The target is the H/ACA RNA-protein complex protein Gar1: MEETCKVIGGKGRELVIKPQKCLRMNIGVFNRNNSNIGKITKIFGPVKDPYALVTIKENVSGVEEVILRC

The starting nanobody, numbered sequentially along its chain, is: QVQLQESGGGLVQAGGSLRLSCAASERLSSIDAVGWFRQGPGKEREFAAAILIKIGFTYYADSVKGRFTISRDNDKNTVYLQMNSLKPDDTAVYYCAATVDSEYVLIDDESSYDYWGQGTQVTVSS

Modelled complex:
């Protein structure tokens, strides 16, 4: 299963996304070039509307969307 | 172990402002999240606001969104809750709470927080 998420926020090597389907720990995260750039490392936020934190391998600016494969 | 101490509560007229402080005994960099909860007279304790310390992500209950702002000062190991446009319904004991080293943080759920302050009273008069 593949899910595209907009990056909602973040700082440094940490991106905030809001998955609807692939909301699980350690899900691999990919860029538009199909390269693995990191993984989900934390699930947080309100009980009814959780978010995920992605830790990326390299601090890159301008990441607007990511692809999850679960 | 993290010890938390709230301060800044008091009596304020409706429409006024207060800033609450939550001083931590540990560096903020060792804390995952700080949340503010409040308990009004005869009510259950409810979530107000939270911040994920490392990335600065903030989240607010609908009842306070746009009026309250949570922030932090790493040098002082302190998290703040700026409360503007206060209403009588904001009258409550306000508690700060913290959790550390967690992969899963439900920031509006009291059970996610391991360490709690003793609370500070905020009273908003008509």
């Amino acid at each position: 299963m593949e899910e595209t998420c907009k990056v909602i926020g973040g700082k440094g090597r940490e991106l905030v996304i809001k998955p609807q389907k692939c909301l699980r720990m350690n899900i691999g995260v990919f860029n538009r070039n199909n390269s693995n750039i990191g993984k989900i490392t934390k699930i947080f936020g309100p009980v009814k509307d959780p978010y995920a934190l992605v830790t990326i391998k390299e601090n890159v600016s301008g990441v607007e969307e990511v692809i999850l494969r679960c | 172990q993290v010890q938390l101490q709230e301060s800044g509560g008091g009596l304020v007229q409706a429409g006024g402002s207060l800033r609450l402080s939550c001083a931590a005994s540990e560096r903020l960099s060792s804390i995952d999240a700080v949340g503010w909860f409040r308990q009004g007279p005869g009510k259950e304790r409810e979530f107000a606001a939270a911040i994920l310390i490392k990335i600065g992500f903030t989240y607010y209950a609908d009842s306070v969104k746009g009026r309250f702002t949570i922030s932090r000062d790493n040098d002082k190991n302190t998290v703040y809750l700026q409360m503007n446009s206060l209403k009588p319904d904001d009258t409550a004991v306000y508690y700060c709470a913290a959790t550390v080293d967690s992969e899963y943080v439900l920031i509006d759920d009291e059970s996610s927080y391991d360490y709690w302050g003793q609370g500070t009273q905020v009273t908003v008069s008509s």

All structures and binding effects here are computed predictions, not measurements.

Q: What happens if we change the nanobody's Phe57 to Ile and Asp108 to Trp?

A: The predicted loss is large, and the nanobody can no longer be placed reliably. In the starting design, Phe57 in CDR2 rests against Gar1's Val16, Phe44 and Tyr51, while Asp108 in CDR3 touches Gar1's Pro46 and hydrogen-bonds to its Val47 backbone. Losing either the ring or the small polar group could be responsible.

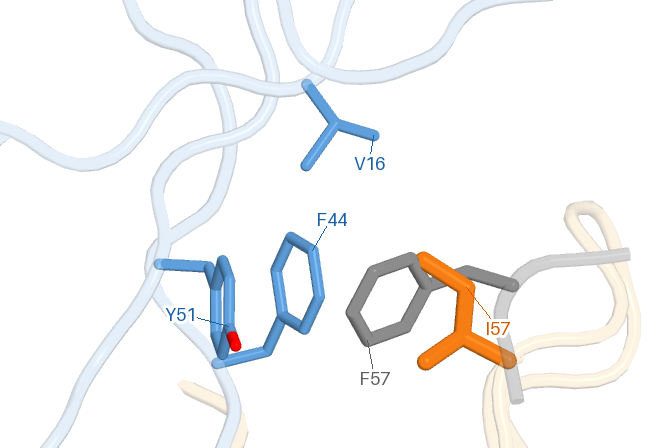
Phe57 to Ile, with the old side chain gray, the new one orange, and Gar1's Val16, Phe44 and Tyr51 blue. Dashes in these pictures mark polar contacts in a single prediction; the description keeps to bonds found in a majority of the models.

Q: What about Phe57 to Trp, Tyr104 to Trp, Leu106 to Met and Asp108 to Glu?

A: These edits are expected to hurt badly. Tyr104 and Leu106 originally lie against Gar1's Ile43 and Val47, respectively. Each edit keeps its chemical class but adds bulk or length, so shape may matter, though the new contacts are too uncertain to tell.

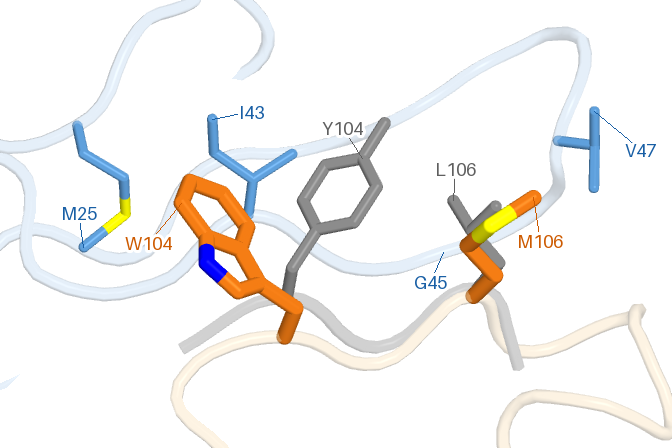
Tyr104 to Trp and Leu106 to Met, overlaid on the earlier pose near Gar1's Met25, Ile43, Gly45 and Val47.

Q: Suppose we change Glu103 to Gln and Asp108 to Arg?

A: The modelled interface deteriorates sharply, leaving no dependable arrangement. Glu103 originally touches Gar1's Met25 and pairs with its Ile43 backbone. Gln could keep that backbone bond, which casts suspicion on the charge reversal at 108 without isolating it.

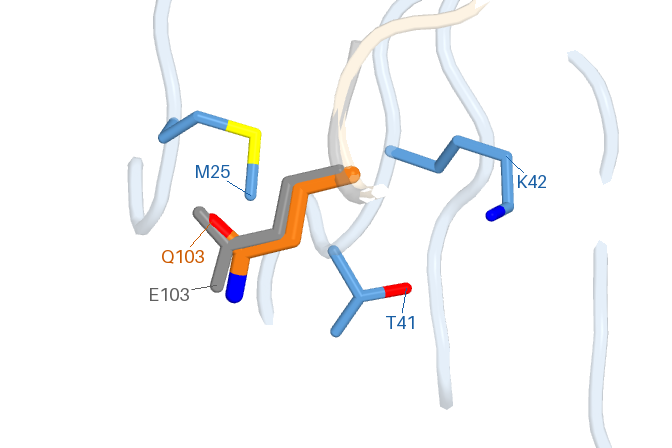
Glu103 to Gln beside Gar1's Met25, Thr41 and Lys42.

Q: How do Ile55 to Val and Asp109 to Leu fare?

A: Predicted binding is about unchanged, so the start remains the running best. Val55 keeps Gar1's Glu14 and Leu53 as neighbours and trades its Lys11 for Gly10 and Val16. Leu109 makes fuller contact with the target's Val47, and the nanobody's Lys54 gains a salt bridge to Glu14. Extra contacts evidently need not add up to a benefit.

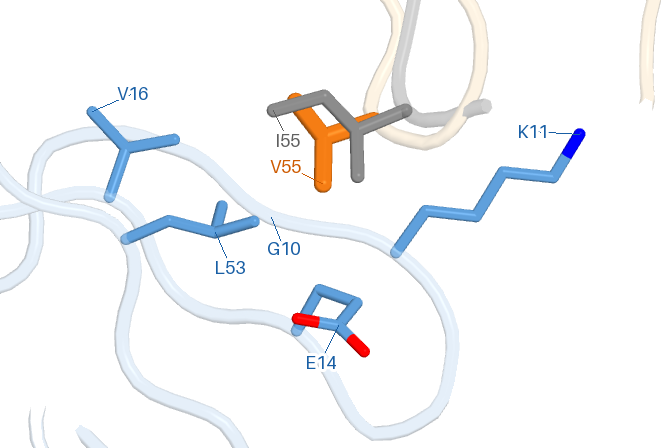
Ile55 to Val among Gar1's Gly10, Lys11, Glu14, Val16 and Leu53.

Q: And Ile55 to Asn with Glu103 to Ser?

A: This step is predicted to weaken binding, and the placement becomes uncertain. Asn puts a polar amide where Ile meets Gar1's Leu53, and Ser may be too short to reach its Met25. Either could cost nonpolar contact.

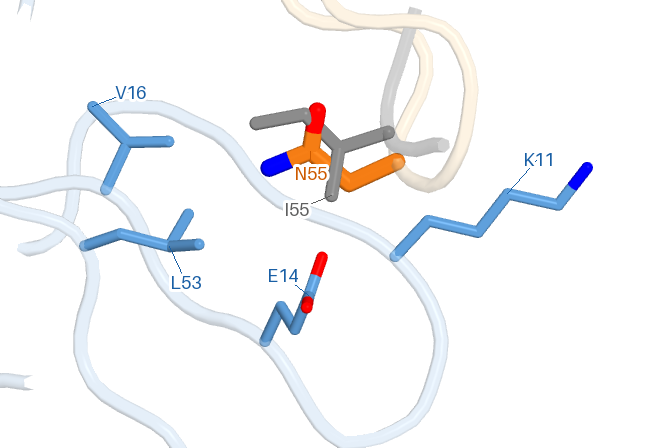
Ile55 to Asn near Gar1's Lys11, Glu14, Val16 and Leu53.

Q: What follows from Gly56 to Ser and Tyr104 to Ile?

A: We get a predicted gain, and both edits enter the running best. Ser56 has no stable contact with Gar1, and Ile104 only grazes the target's Ile43, which Tyr leans on. The nanobody's Lys54 gains a salt bridge to Gar1's Glu14, while Phe57 leaves Gar1's Val16. That bridge also appears in the neutral step above, so the contacts do not readily explain the gain.

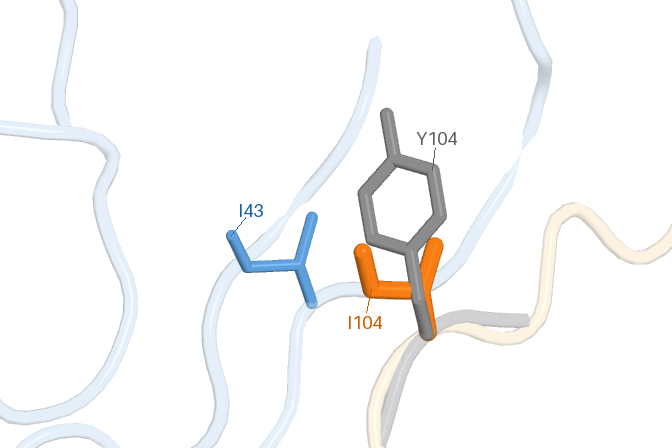
Tyr104 to Ile beside Gar1's Ile43.

Q: From this design, what do Leu106 to Asn and Ile107 to Pro do?

A: They bring a large predicted loss, with no trustworthy pose. Ile107 shares a backbone hydrogen bond with Gar1's Gly45, and proline, lacking an amide hydrogen, may disrupt that pairing. Asn106 also replaces a hydrophobic partner of the target's Val47 with a polar one.

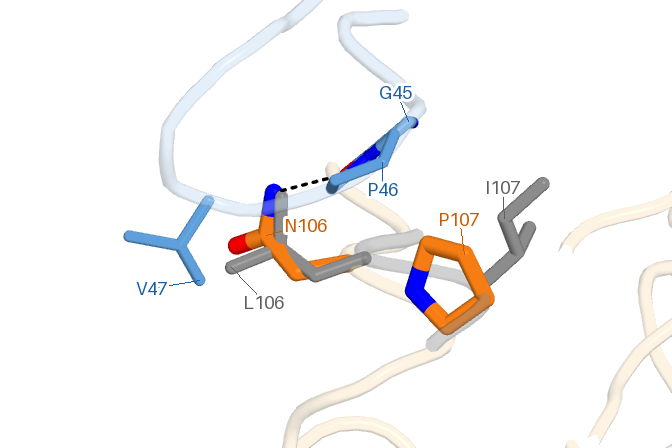
Leu106 to Asn and Ile107 to Pro along Gar1's Gly45, Pro46 and Val47.

Q: What if we change Phe57 to Leu and Leu106 to Ile?

A: The modelled interface deteriorates. Ile106 still meets Gar1's Val47, but Leu57 loses the target's Phe44 and keeps only Tyr51. Nearby, the nanobody's Ile55 leaves Gar1's Glu14 and Leu53. Although other contacts form, Leu may span the two aromatic residues less well than a ring does.

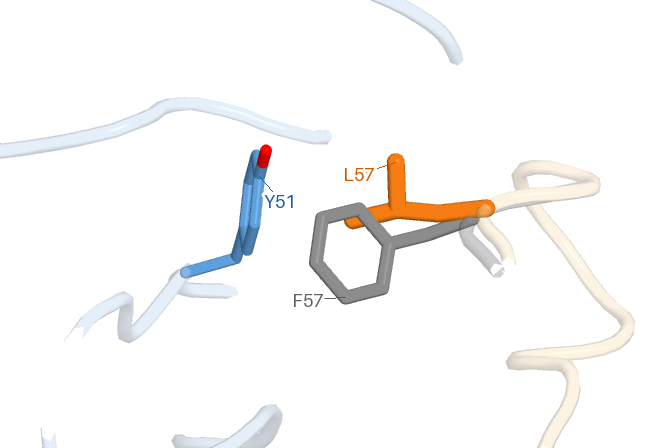
Phe57 to Leu near Gar1's Tyr51, with the old nanobody overlaid on the new pose.

Q: Where do Leu52 to Val and Asp108 to Gln take us?

A: Binding is predicted to weaken greatly, and the new geometry is unresolved. Val may fall short of Gar1's Phe44, which Leu52 touches, while the longer, neutral Gln may miss the hydrogen bond to its Val47 backbone.

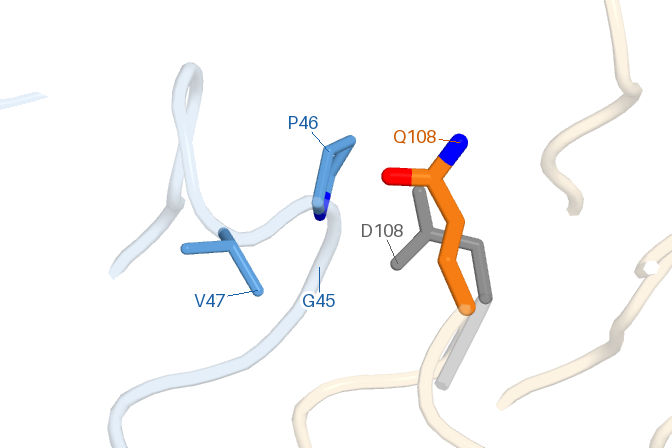
Asp108 to Gln beside Gar1's Gly45, Pro46 and Val47.

Q: How about Leu52 to Asp with Ile55 to Val?

A: The predicted gain is large, and this becomes the running best. Asp52 gives up Gar1's Phe44 for a salt bridge with its Lys42, while Val55 settles against the target's Lys42, Phe44 and Leu53. Phe57 adds contact with Gar1's Gly45 and Pro46, and Ile104 with its Met25, although the nanobody's Asp32 and Lys54 lose their bridges. Since Val55 belongs to an earlier neutral step, the new charge pair is the likelier cause, but the edits may cooperate.

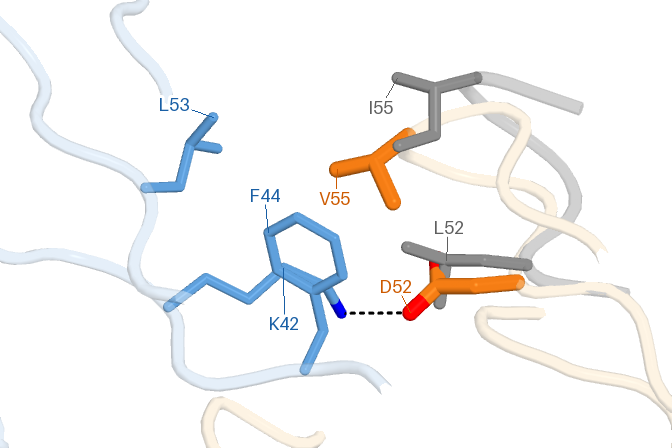
Leu52 to Asp and Ile55 to Val near Gar1's Lys42, Phe44 and Leu53, with the old nanobody overlaid on the new pose.

Q: What comes of Phe57 to Ile, Val100 to Lys, Ser102 to Ala and Ser111 to Gly?

A: Together they are expected to hurt greatly. Phe57 covers Gar1's Phe44, Gly45, Pro46 and Tyr51, whereas Ile57 merely brushes Phe44. Val55 also loses the target's Lys42 and Leu53. The other edited positions have little or no contact before or after, so the missing ring is the leading suspect.

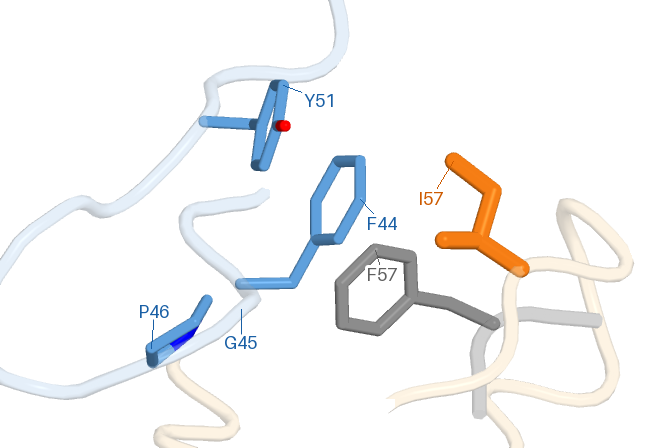
Phe57 to Ile among Gar1's Phe44, Gly45, Pro46 and Tyr51.

Q: What would you expect from Tyr59 to His and Asp108 to Ser?

A: The result is a large predicted loss, without a credible placement. Both original residues touch Gar1's Pro46. A smaller, more polar ring may cover that proline less well, and Ser may not reach the target's Val47 backbone.

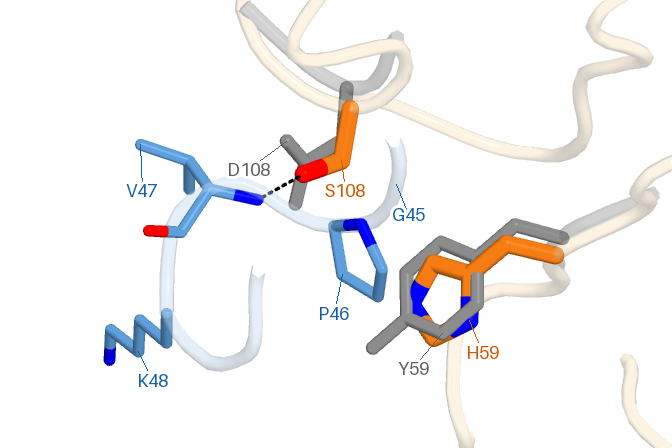
Tyr59 to His and Asp108 to Ser near Gar1's Gly45, Pro46, Val47 and Lys48.

Q: And from Asp52 to Gln with Tyr59 to Leu?

A: The modelled interface deteriorates severely. Leu59 still touches Gar1's Pro46, but neutral Gln52 exchanges the salt bridge to Gar1's Lys42 for contact with its Phe44. The nanobody's Asp32 regains its bridge to that lysine, apparently without compensating. This suggests that charge at 52 matters, though losing the Tyr59 ring may contribute.

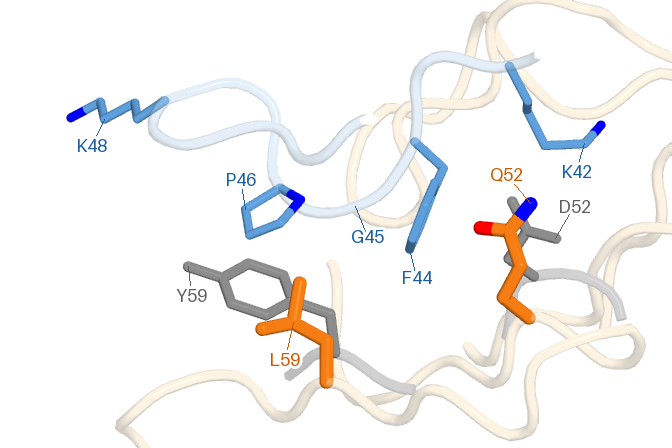
Asp52 to Gln and Tyr59 to Leu near Gar1's Lys42, Phe44 and Pro46.

Q: Suppose we combine Asp32 to Glu, Ile53 to Leu, Thr58 to Ile and Val100 to Lys?

A: This step is predicted to strengthen binding, and all four edits join the running best. In CDR1, Asp32 has no lasting contact, whereas Glu32, one carbon longer, reaches Gar1's Lys42 and forms a salt bridge alongside Asp52. The other three positions make no stable contact before or after, so Glu32 is a plausible but unproven source of the gain.

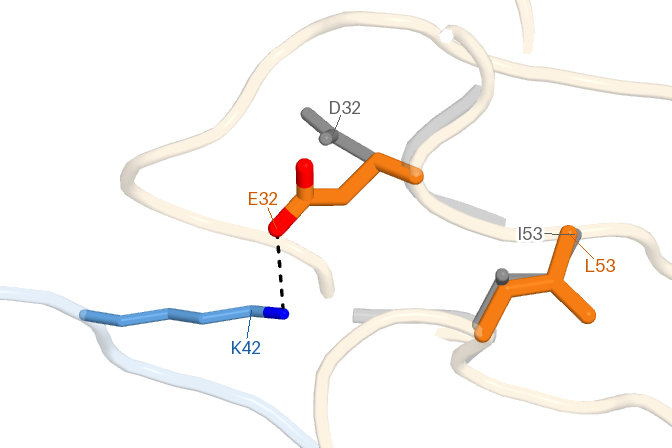
The nanobody's Asp32 to Glu and Ile53 to Leu, with Gar1's Lys42.

Q: What happens on returning Asp52 to Leu and Ile104 to Tyr?

A: A large predicted loss follows, and the pose becomes doubtful. Leu cannot form a salt bridge with Gar1's Lys42, and Tyr may fit poorly where Ile meets its Met25. Both belong to the starting design, so their effect probably depends on their surroundings.

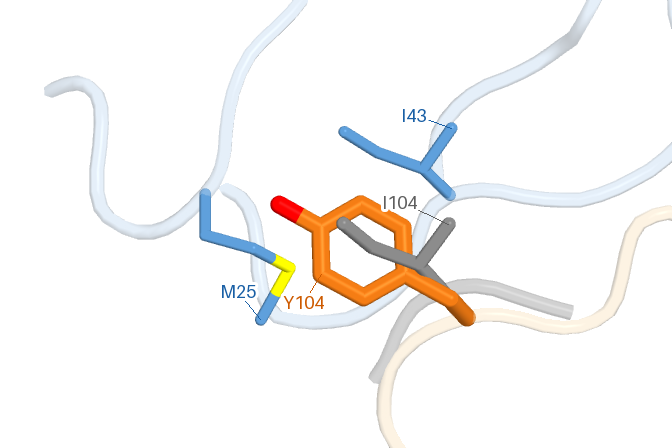
Ile104 to Tyr beside Gar1's Met25 and Ile43.

Q: How does the nanobody respond to Leu53 to Phe and Ile107 to Val?

A: Predicted binding holds about level, and the running best stays. Phe53 finds no steady partner on Gar1. Val107 fits less closely against the target's Gly45 but keeps their backbone hydrogen bond. Asp52 loses its bridge to Gar1's Lys42, perhaps offset by new contacts to that lysine from the nanobody's Lys54 and Ser102.

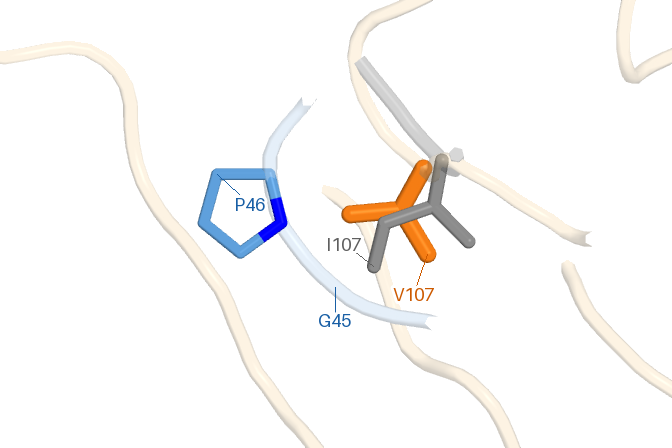
Ile107 to Val beside Gar1's Gly45 and Pro46.

Q: What do Glu32 to Arg and Val105 to Ile bring?

A: They are expected to hurt severely, and no reliable arrangement emerges. Arg puts positive charge where Glu pairs with Gar1's Lys42, which could repel it. Val105 bonds through its backbone to the target's Ile43 and Gly45, where extra bulk might also interfere.

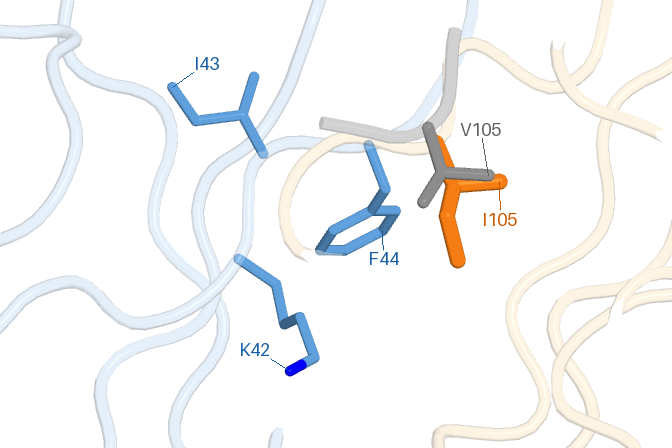
Val105 to Ile near Gar1's Lys42, Ile43 and Phe44.

Q: And Glu32 to Tyr with Asp108 to Asn?

A: Binding is predicted to weaken greatly, with the placement again uncertain. Tyr offers Gar1's Lys42 no negative charge, and Asn keeps the size of Asp but not its charge beside the target's Val47 backbone. We cannot separate the two effects.

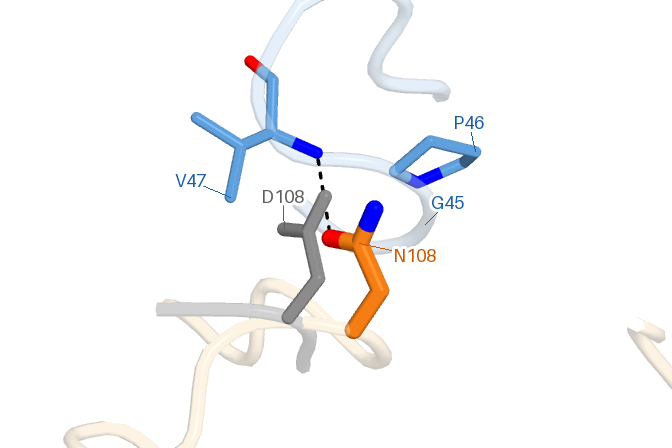
Asp108 to Asn beside Gar1's Gly45, Pro46 and Val47.

The best design overall carries Asp32 to Glu, Leu52 to Asp, Ile53 to Leu, Ile55 to Val, Gly56 to Ser, Thr58 to Ile, Val100 to Lys and Tyr104 to Ile. It shows a large predicted gain over the start, with a confidently modelled interface.

Its sequence is: QVQLQESGGGLVQAGGSLRLSCAASERLSSIEAVGWFRQGPGKEREFAAAIDLKVSFIYYADSVKGRFTISRDNDKNTVYLQMNSLKPDDTAVYYCAATKDSEIVLIDDESSYDYWGQGTQVTVSS

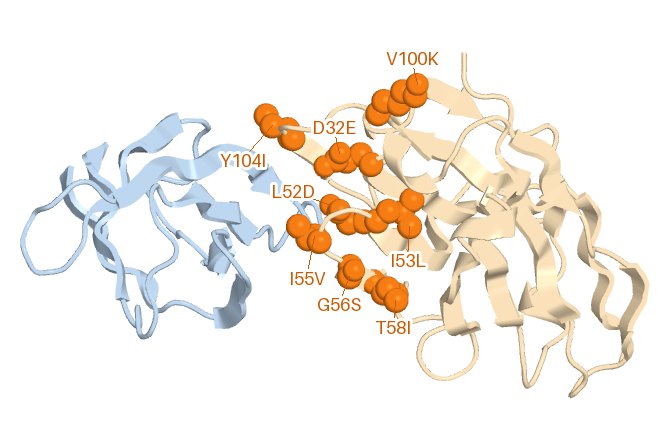
The final complex, with Gar1 pale blue, the nanobody pale orange and side chains that differ from the start as orange spheres.

Against Gar1, the predictions favor acidic residues at nanobody positions 32 and 52, where Glu and Asp both reach the target's Lys42. They favor a hydrophobic residue at 55, Phe at 57 and Tyr at 59 over the target's Phe44, Pro46, Tyr51 and Leu53. In CDR3, they favor backbone pairing from positions 103, 105 and 107 to Gar1's Ile43 and Gly45, with Ile104 beside its Met25, and Leu106 and Asp108 beside its Val47.

The changes to avoid are replacing Phe57 or Asp108, removing the acids at 32 and 52, putting polar residues at 55 or 106, and placing proline in the paired backbone. Each accompanies a predicted loss, but always alongside other edits, so these preferences remain inferences.